# Substitutions in a minibinder against a TPM domain-containing protein

The target is a TPM domain-containing protein from Sphaerotilaceae.

Target sequence: MTHTLLRTLRHLATGRRAVKRALDATALQRLQQAITASEQGHDGQIRLCVEAALPWRYLRGRASPRDRALTMFAKLRVWDTERNNGVLVYLLLADRAIEVVADRALHRRIAPADWQTLVEAMRGPLHEGRHEQALQTAVATLDGWLRQHFPADPSPARTRDNELPDQVELG

Starting binder sequence: GIWEVVLEFMDVMFNKGGDYEARFQAVRGKFAAFSKADRDYLIADAEEVIKEYEENGIDEDDPEYMNNMAAVFKLVEVVKELN

Here is the predicted structure of the unmutated complex.
Amino acid sequence: MTHTLLRTLRHLATGRRAVKRALDATALQRLQQAITASEQGHDGQIRLCVEAALPWRYLRGRASPRDRALTMFAKLRVWDTERNNGVLVYLLLADRAIEVVADRALHRRIAPADWQTLVEAMRGPLHEGRHEQALQTAVATLDGWLRQHFPADPSPARTRDNELPDQVELG
Amino acid sequence: GIWEVVLEFMDVMFNKGGDYEARFQAVRGKFAAFSKADRDYLIADAEEVIKEYEENGIDEDDPEYMNNMAAVFKLVEVVKELN
């Protein structure tokens, strides 16, 4: 038996209920609130996306979790920010995979080792089934980086609420 | 390997059309060409995955999941028939 066969069967058998078990309604509300609060202090955008499994087309093509995360970055329009400072945190439950995809302005300001440290900080909670804690860790870390490199304009006359949704994307 | 045949089987199940029966019989023939041991391992893996998700609660309101599981159930049925 190959890991590719077992992976495929596991993806086919992982339904959207797995997402609801990982993140209940109150967890989703707390995550959305954390993102909304974060946006008060920076000019960037944080998106969270949690999918149960890959679509068949991706499984047939042997897509990696990274391949899907890049597609979701595009589909969720994380690139569509004025300063190119959007970031996506993507979880794929069937693979227990974490991907963080940042647009070029944020990406070039954060060292590769720091991205790795973030992902490793998320792995422990995810391994223990603590999905909200893993995502809250990511939001807090990204908030800190975005406040450092893209601080909010202190002018109260402007609004930034028309770029990207704060709600967690579920799949 | 048998993995590529499983992919072909799933394509048949997910893309039904006018030549469905011919495509289905072709892929069934490919499973028959593998050893009984290979088919037994496939069945065991598929049944383990099925049992795991049945124990975790099935989301009957998710049409894509239900189609996936129907295809997995059909896979096991077809391969068992060849044993």
């Amino acid at each position: 038996m190959t890991h590719t066969l077992l992976r495929t069967l596991r993806h086919l058998a992982t339904g959207r209920r797995a997402v609801k078990r990982a993140l209940d309604a109150t967890a989703l509300q707390r995550l959305q609130q954390a993102i909304t609060a974060s946006e008060q202090g920076h000019d960037g955008q944080i998106r969270l996306c949690v999918e149960a499994a890959l679509p068949w087309r991706y499984l047939r093509g042997r897509a990696s979790p990274r391949d899907r995360a890049l597609t979701m970055f595009a589909k969720l329009r994380v690139w569509d920010t004025e300063r190119n400072n959007g970031v996506l945190v993507y979880l794929l439950l069937a693979d227990r995979a974490i991907e963080v995809v940042a647009d070029r302005a944020l990406h070039r300001r954060i060292a590769p080792a720091d991205w790795q440290t973030l992902v490793e900080a998320m792995r422990g909670p995810l391994h223990e089934g603590r999905h909200e804690q893993a995502l809250q860790t990511a939001v807090a870390t990204l908030d800190g980086w975005l406040r450092q490199h893209f601080p909010a304009d202190p002018s109260p006359a402007r609004t930034r609420d028309n770029e990207l949704p704060d709600q967690v994307e579920l799949g | 390997g048998i993995w590529e045949v499983v992919l072909e089987f799933m394509d048949v199940m997910f893309n039904k059309g006018g030549d469905y029966e011919a495509r289905f019989q072709a892929v069934r023939g490919k499973f028959a060409a593998f050893s009984k041991a290979d088919r037994d391992y496939l069945i065991a893996d598929a049944e383990e995955v099925i049992k795991e998700y049945e124990e975790n609660g099935i989301d009957e309101d998710d049409p894509e999941y239900m189609n996936n599981m129907a295809a997995v159930f059909k896979l096991v049925e077809v391969v068992k028939e060849l044993n």

All structures and binding outcomes here are computed predictions, not measurements.

## 1. Glutamine in place of Asp59

The binder's loop residue Asp59 rests against target Arg17 and hydrogen-bonds to its backbone. What does glutamine here do to affinity?

Prediction: It leaves it about the same.

Gln59 keeps the contact but loses the hydrogen bond. Binder Asp61 gains a salt bridge to Arg17, which may compensate.

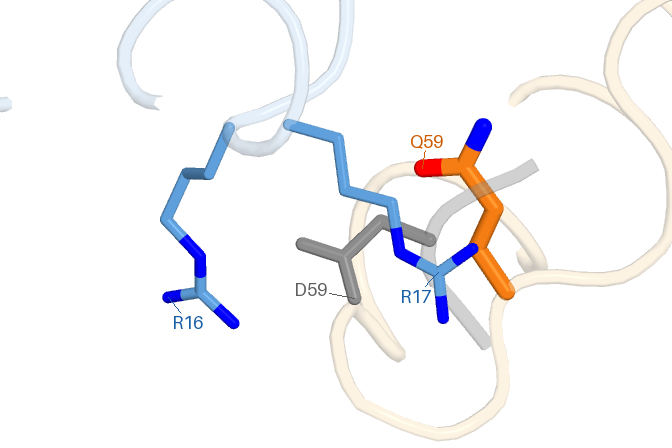
Glutamine (orange) in place of Asp59 (gray), with target Arg16 and Arg17 (blue). Dashes in these pictures mark polar contacts in a single prediction; the description keeps to bonds found in a majority of the models.

## 2. Aspartate in place of Glu52

Glu52, on binder helix 3, forms a salt bridge with target Arg10. Does aspartate tend to improve binding or spoil it?

Prediction: It seems to do neither.

The shorter acid makes no lasting target contact, suggesting that this bridge contributes little.

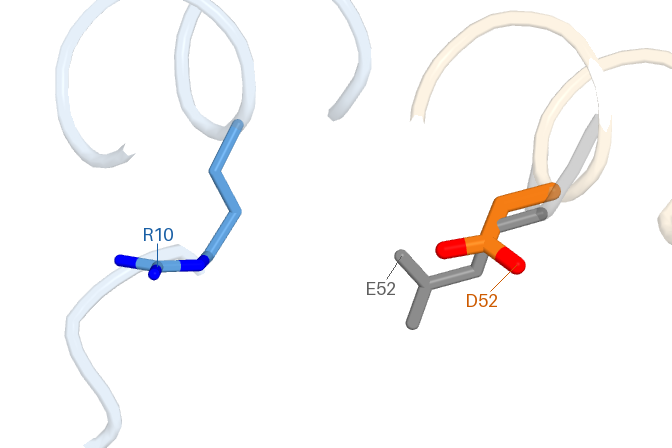
Aspartate in place of Glu52, with target Arg10.

## 3. Methionine in place of Asn56

Asn56, on binder helix 3, grazes target Arg21. Is methionine a gain, a loss or a wash?

Prediction: A wash.

Met56 lies against target Ala18 and Arg21 and makes a backbone hydrogen bond with Arg17. Added contacts evidently need not improve a design.

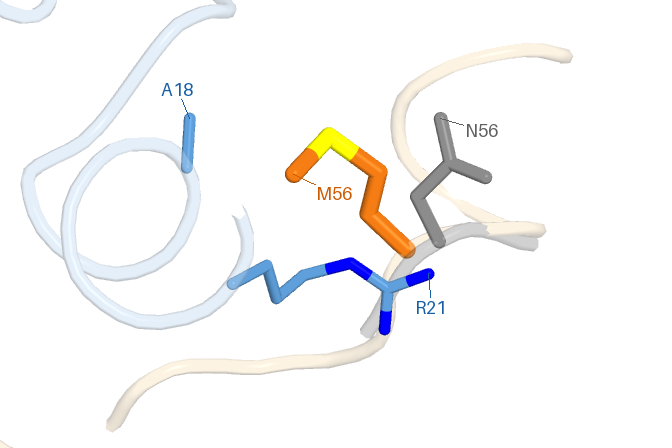
Methionine in place of Asn56, with target Ala18 and Arg21.

## 4. Serine in place of Val72

Val72, on binder helix 4, sits against target Leu12. Would serine give us a better binder?

Prediction: No, a worse one.

The variant cannot be placed confidently on the target. A small polar side chain is probably a poor partner for leucine.

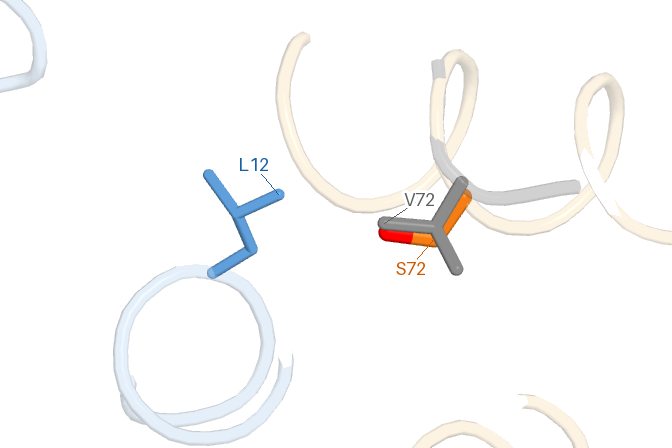
Serine in place of Val72, with target Leu12.

## 5. Tyrosine in place of Asn68

Asn68, on binder helix 4, touches target Leu12 and hydrogen-bonds to its backbone. Does tyrosine make the design bind better?

Prediction: No, it binds worse.

Tyr68 still touches Leu12 but loses the hydrogen bond. Although binder Asp62 gains a salt bridge to target Arg16, the ring may suit this spot less well than a compact amide.

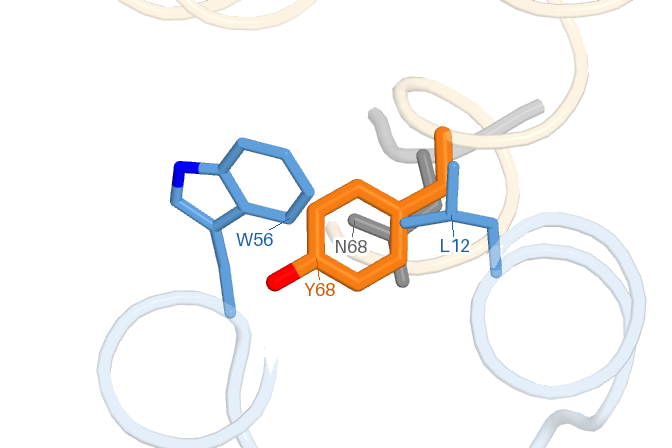
Tyrosine in place of Asn68, with target Leu12 and Trp56.

## 6. Valine in place of Asn68

Consider the same binder asparagine, bonded to the backbone of target Leu12. Is valine an upgrade or a downgrade?

Prediction: A downgrade.

No reliable bound arrangement emerges. With both replacements faring worse, asparagine's combination of shape and polarity seems to matter.

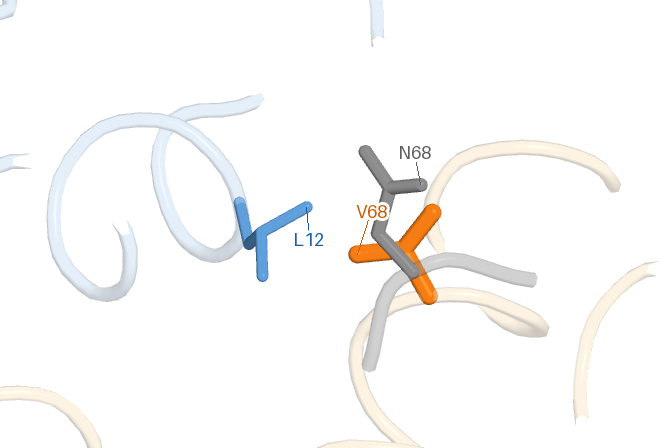
Valine in place of Asn68, with target Leu12.

## 7. Methionine in place of Val72

Return to binder Val72, beside target Leu12. What does methionine do to affinity?

Prediction: It leaves it essentially unchanged.

Met72 reaches both Leu9 and Leu12 of the target. Its flexible, nonpolar chain apparently does valine's job.

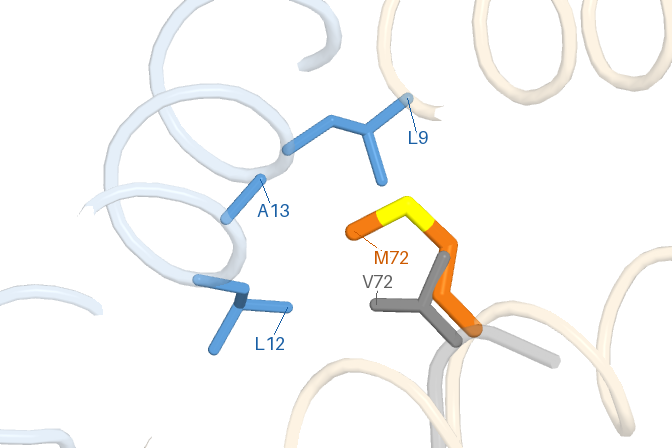
Methionine in place of Val72, with target Leu9, Leu12 and Ala13.

## 8. Alanine in place of Val72

Alanine trims the binder valine that meets target Leu12. Does this substitution tend to improve binding or spoil it?

Prediction: It spoils it badly.

The binder's placement becomes uncertain. Alanine is nonpolar, so bulk probably matters too, though why it fares even worse than serine is unclear.

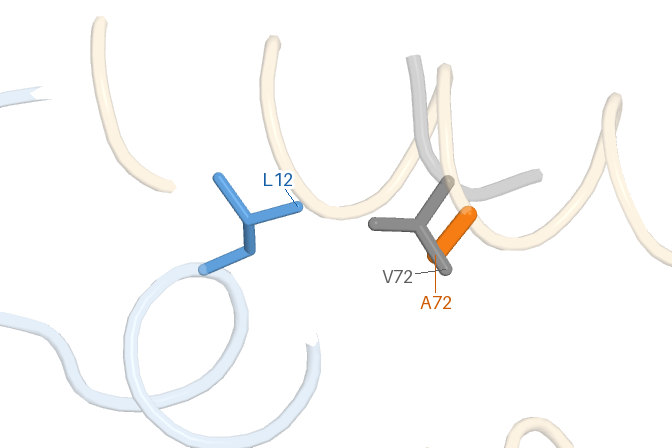
Alanine in place of Val72, with target Leu12.

## 9. Isoleucine in place of Phe14

Phe14, on binder helix 1, presses against target Leu12 and Trp56. With isoleucine, do we expect a gain, a loss or a wash?

Prediction: A loss.

The modelled complex is too uncertain to show contacts. A branched side chain may be unable to replace the ring's broad, flat face.

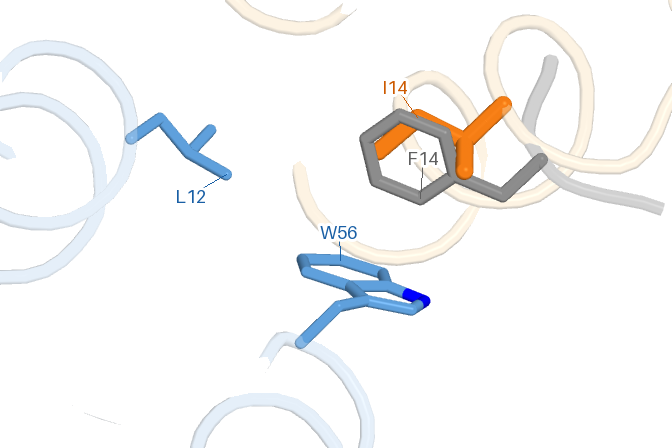
Isoleucine in place of Phe14, with target Leu12 and Trp56.

## 10. Tryptophan in place of Met69

Met69, on binder helix 4, leans on target Ala13. Would tryptophan give us a better binder?

Prediction: No, a weaker one.

Trp69 only brushes target Leu12 and Ala13, and binder Asp62 loses its packing and backbone hydrogen bond with target Arg16. The rigid ring probably fits less well than flexible methionine.

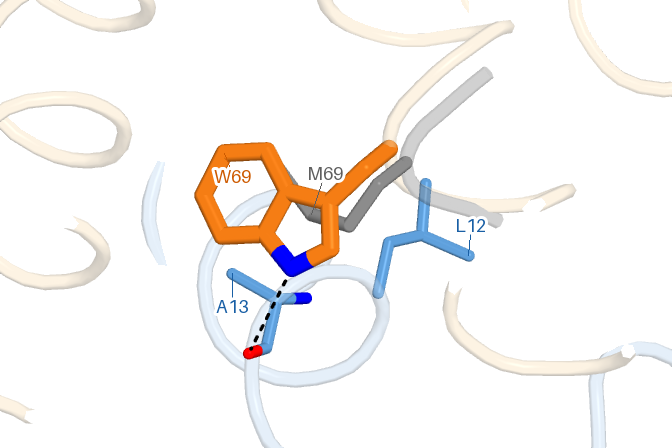
Tryptophan in place of Met69, with target Leu12 and Ala13.

## 11. Leucine in place of Glu48

Glu48, on binder helix 3, has no consistent target contact. Does leucine bind better than the starting design, still the best design so far?

Prediction: Yes, binding goes up, and Leu48 is carried forward.

Leu48 lightly touches target Leu6, while binder Val49 gains contact with target Arg10. Removing a charge near a nonpolar surface may matter more than the scant direct contact.

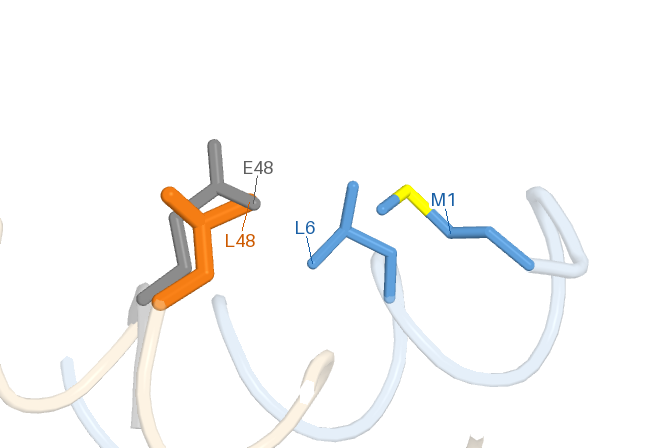
Leucine in place of Glu48, with target Met1 and Leu6.

## 12. Asparagine in place of Asp62

In the best design so far, loop residue Asp62 just grazes target Arg16. Is asparagine an upgrade or a downgrade?

Prediction: A downgrade, so Asp62 stays.

Asn62 touches Arg16 just as lightly, and binder Asn56 gains a hydrogen bond to target Arg21. The likely cost is lost charge attraction to this arginine-rich stretch.

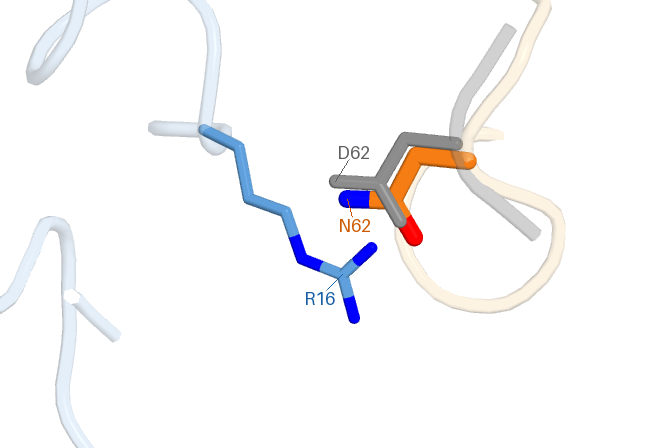
Asparagine in place of Asp62, with target Arg16.

## 13. Valine in place of Leu7

Leu7, on binder helix 1, rests against target Trp56. What does valine do to affinity?

Prediction: It raises it greatly, and Val7 joins Leu48 in the best design so far.

Val7 meets both Trp56 and Arg60 of the target. The shorter side chain may let helix 1 settle more snugly.

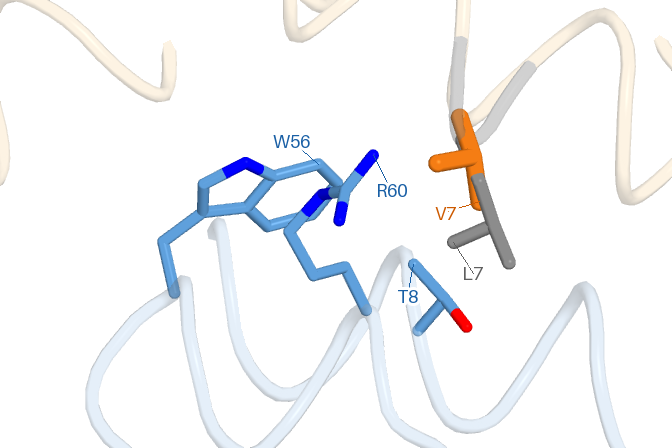
Valine in place of Leu7, with target Thr8, Trp56 and Arg60.

## 14. Arginine in place of Leu75

Leu75, on binder helix 4, makes only glancing contact with target Leu9. Does arginine tend to improve binding or spoil it?

Prediction: It spoils it severely, so Leu75 stays.

Arg75 also skims Leu9, but binder Glu4 loses its salt bridge to target Arg62, and binder Met10 loses contact with target Leu12. A positive charge in nonpolar surroundings may unsettle the wider interface.

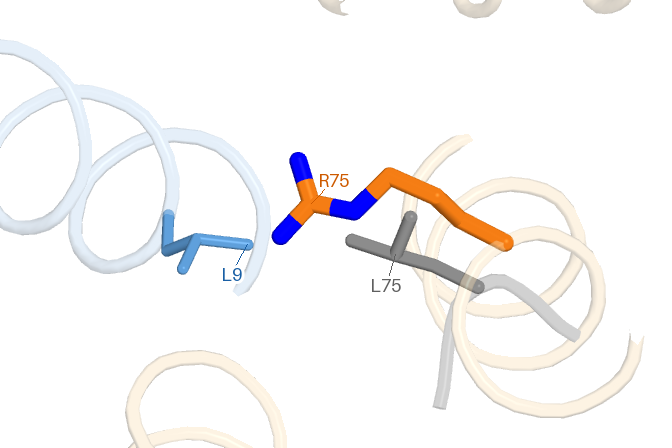
Arginine in place of Leu75, with target Leu9.

## 15. Isoleucine in place of Val72

Binder Val72 still meets target Leu12. Would isoleucine give us a better binder than we have now?

Prediction: No, an equivalent one, so valine stays.

Ile72 contacts target Leu9 instead. Like methionine, it seems to supply enough nonpolar bulk.

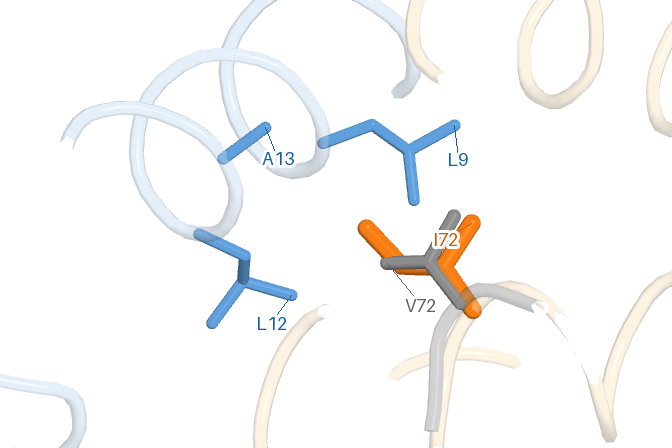
Isoleucine in place of Val72, with target Leu9, Leu12 and Ala13.

## 16. Alanine in place of Tyr53

Tyr53, on binder helix 3, makes no sustained target contact. Does alanine make the design bind better?

Prediction: Yes, binding goes up, and Ala53 is kept.

Ala53 merely brushes target Ala13, but binder Val49 now contacts that residue and binder Tyr65 hydrogen-bonds to its backbone. Removing the ring may let these neighbours fit better. Binder Asp62 and Asn68 lose their hydrogen bonds to the target backbone, so neither bond appears indispensable.

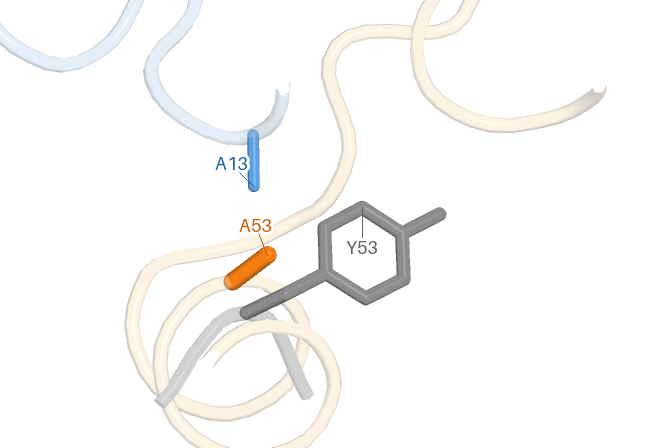
Alanine in place of Tyr53, with target Ala13.

## What the target wants from a binder

The best design overall carries Val7, Leu48 and Ala53. It is predicted to bind far better than the start, with a confidently modelled interface.

Final binder sequence: GIWEVVVEFMDVMFNKGGDYEARFQAVRGKFAAFSKADRDYLIADAELVIKEAEENGIDEDDPEYMNNMAAVFKLVEVVKELN

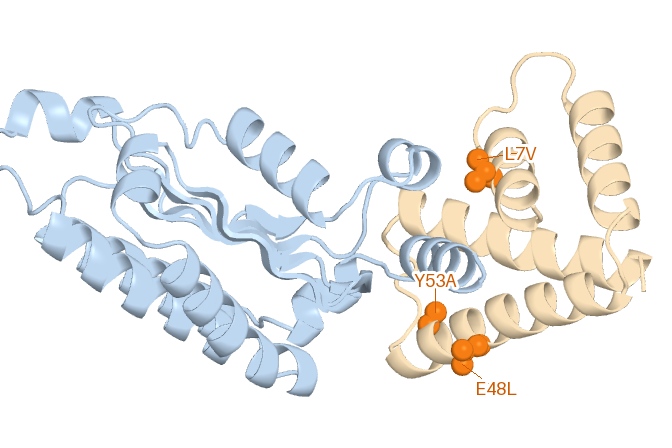
The final complex, with the target pale blue, the binder pale orange and the substituted side chains as orange spheres.

The predictions favor a nonpolar face against target Leu5, Leu9, Leu12, Ala13 and Trp56. The binder builds it from Trp3, Val6, Val7, Met10 and Phe14 on helix 1, Leu42 and Val49 on helix 3, and Tyr65, Met69 and Val72 on helix 4. Binder Glu4 and Asp11 add salt bridges to target Arg62 and Arg60, respectively, though no variant tests them.

Among the binder positions varied, the predictions favor compact valine at 7, an aromatic ring at 14, asparagine at 68, flexible methionine at 69 and a nonpolar side chain at least as large as valine at 72. Positions with little direct contact matter too: leucine is preferred at 48 and 75, alanine at 53 and an acid at 62. The substitutions tried at 52, 56 and 59 make little difference.

The predictions argue against shrinking binder position 72, putting arginine at 75 or tryptophan at 69, neutralizing Asp62, or giving up Phe14's ring or Asn68's amide.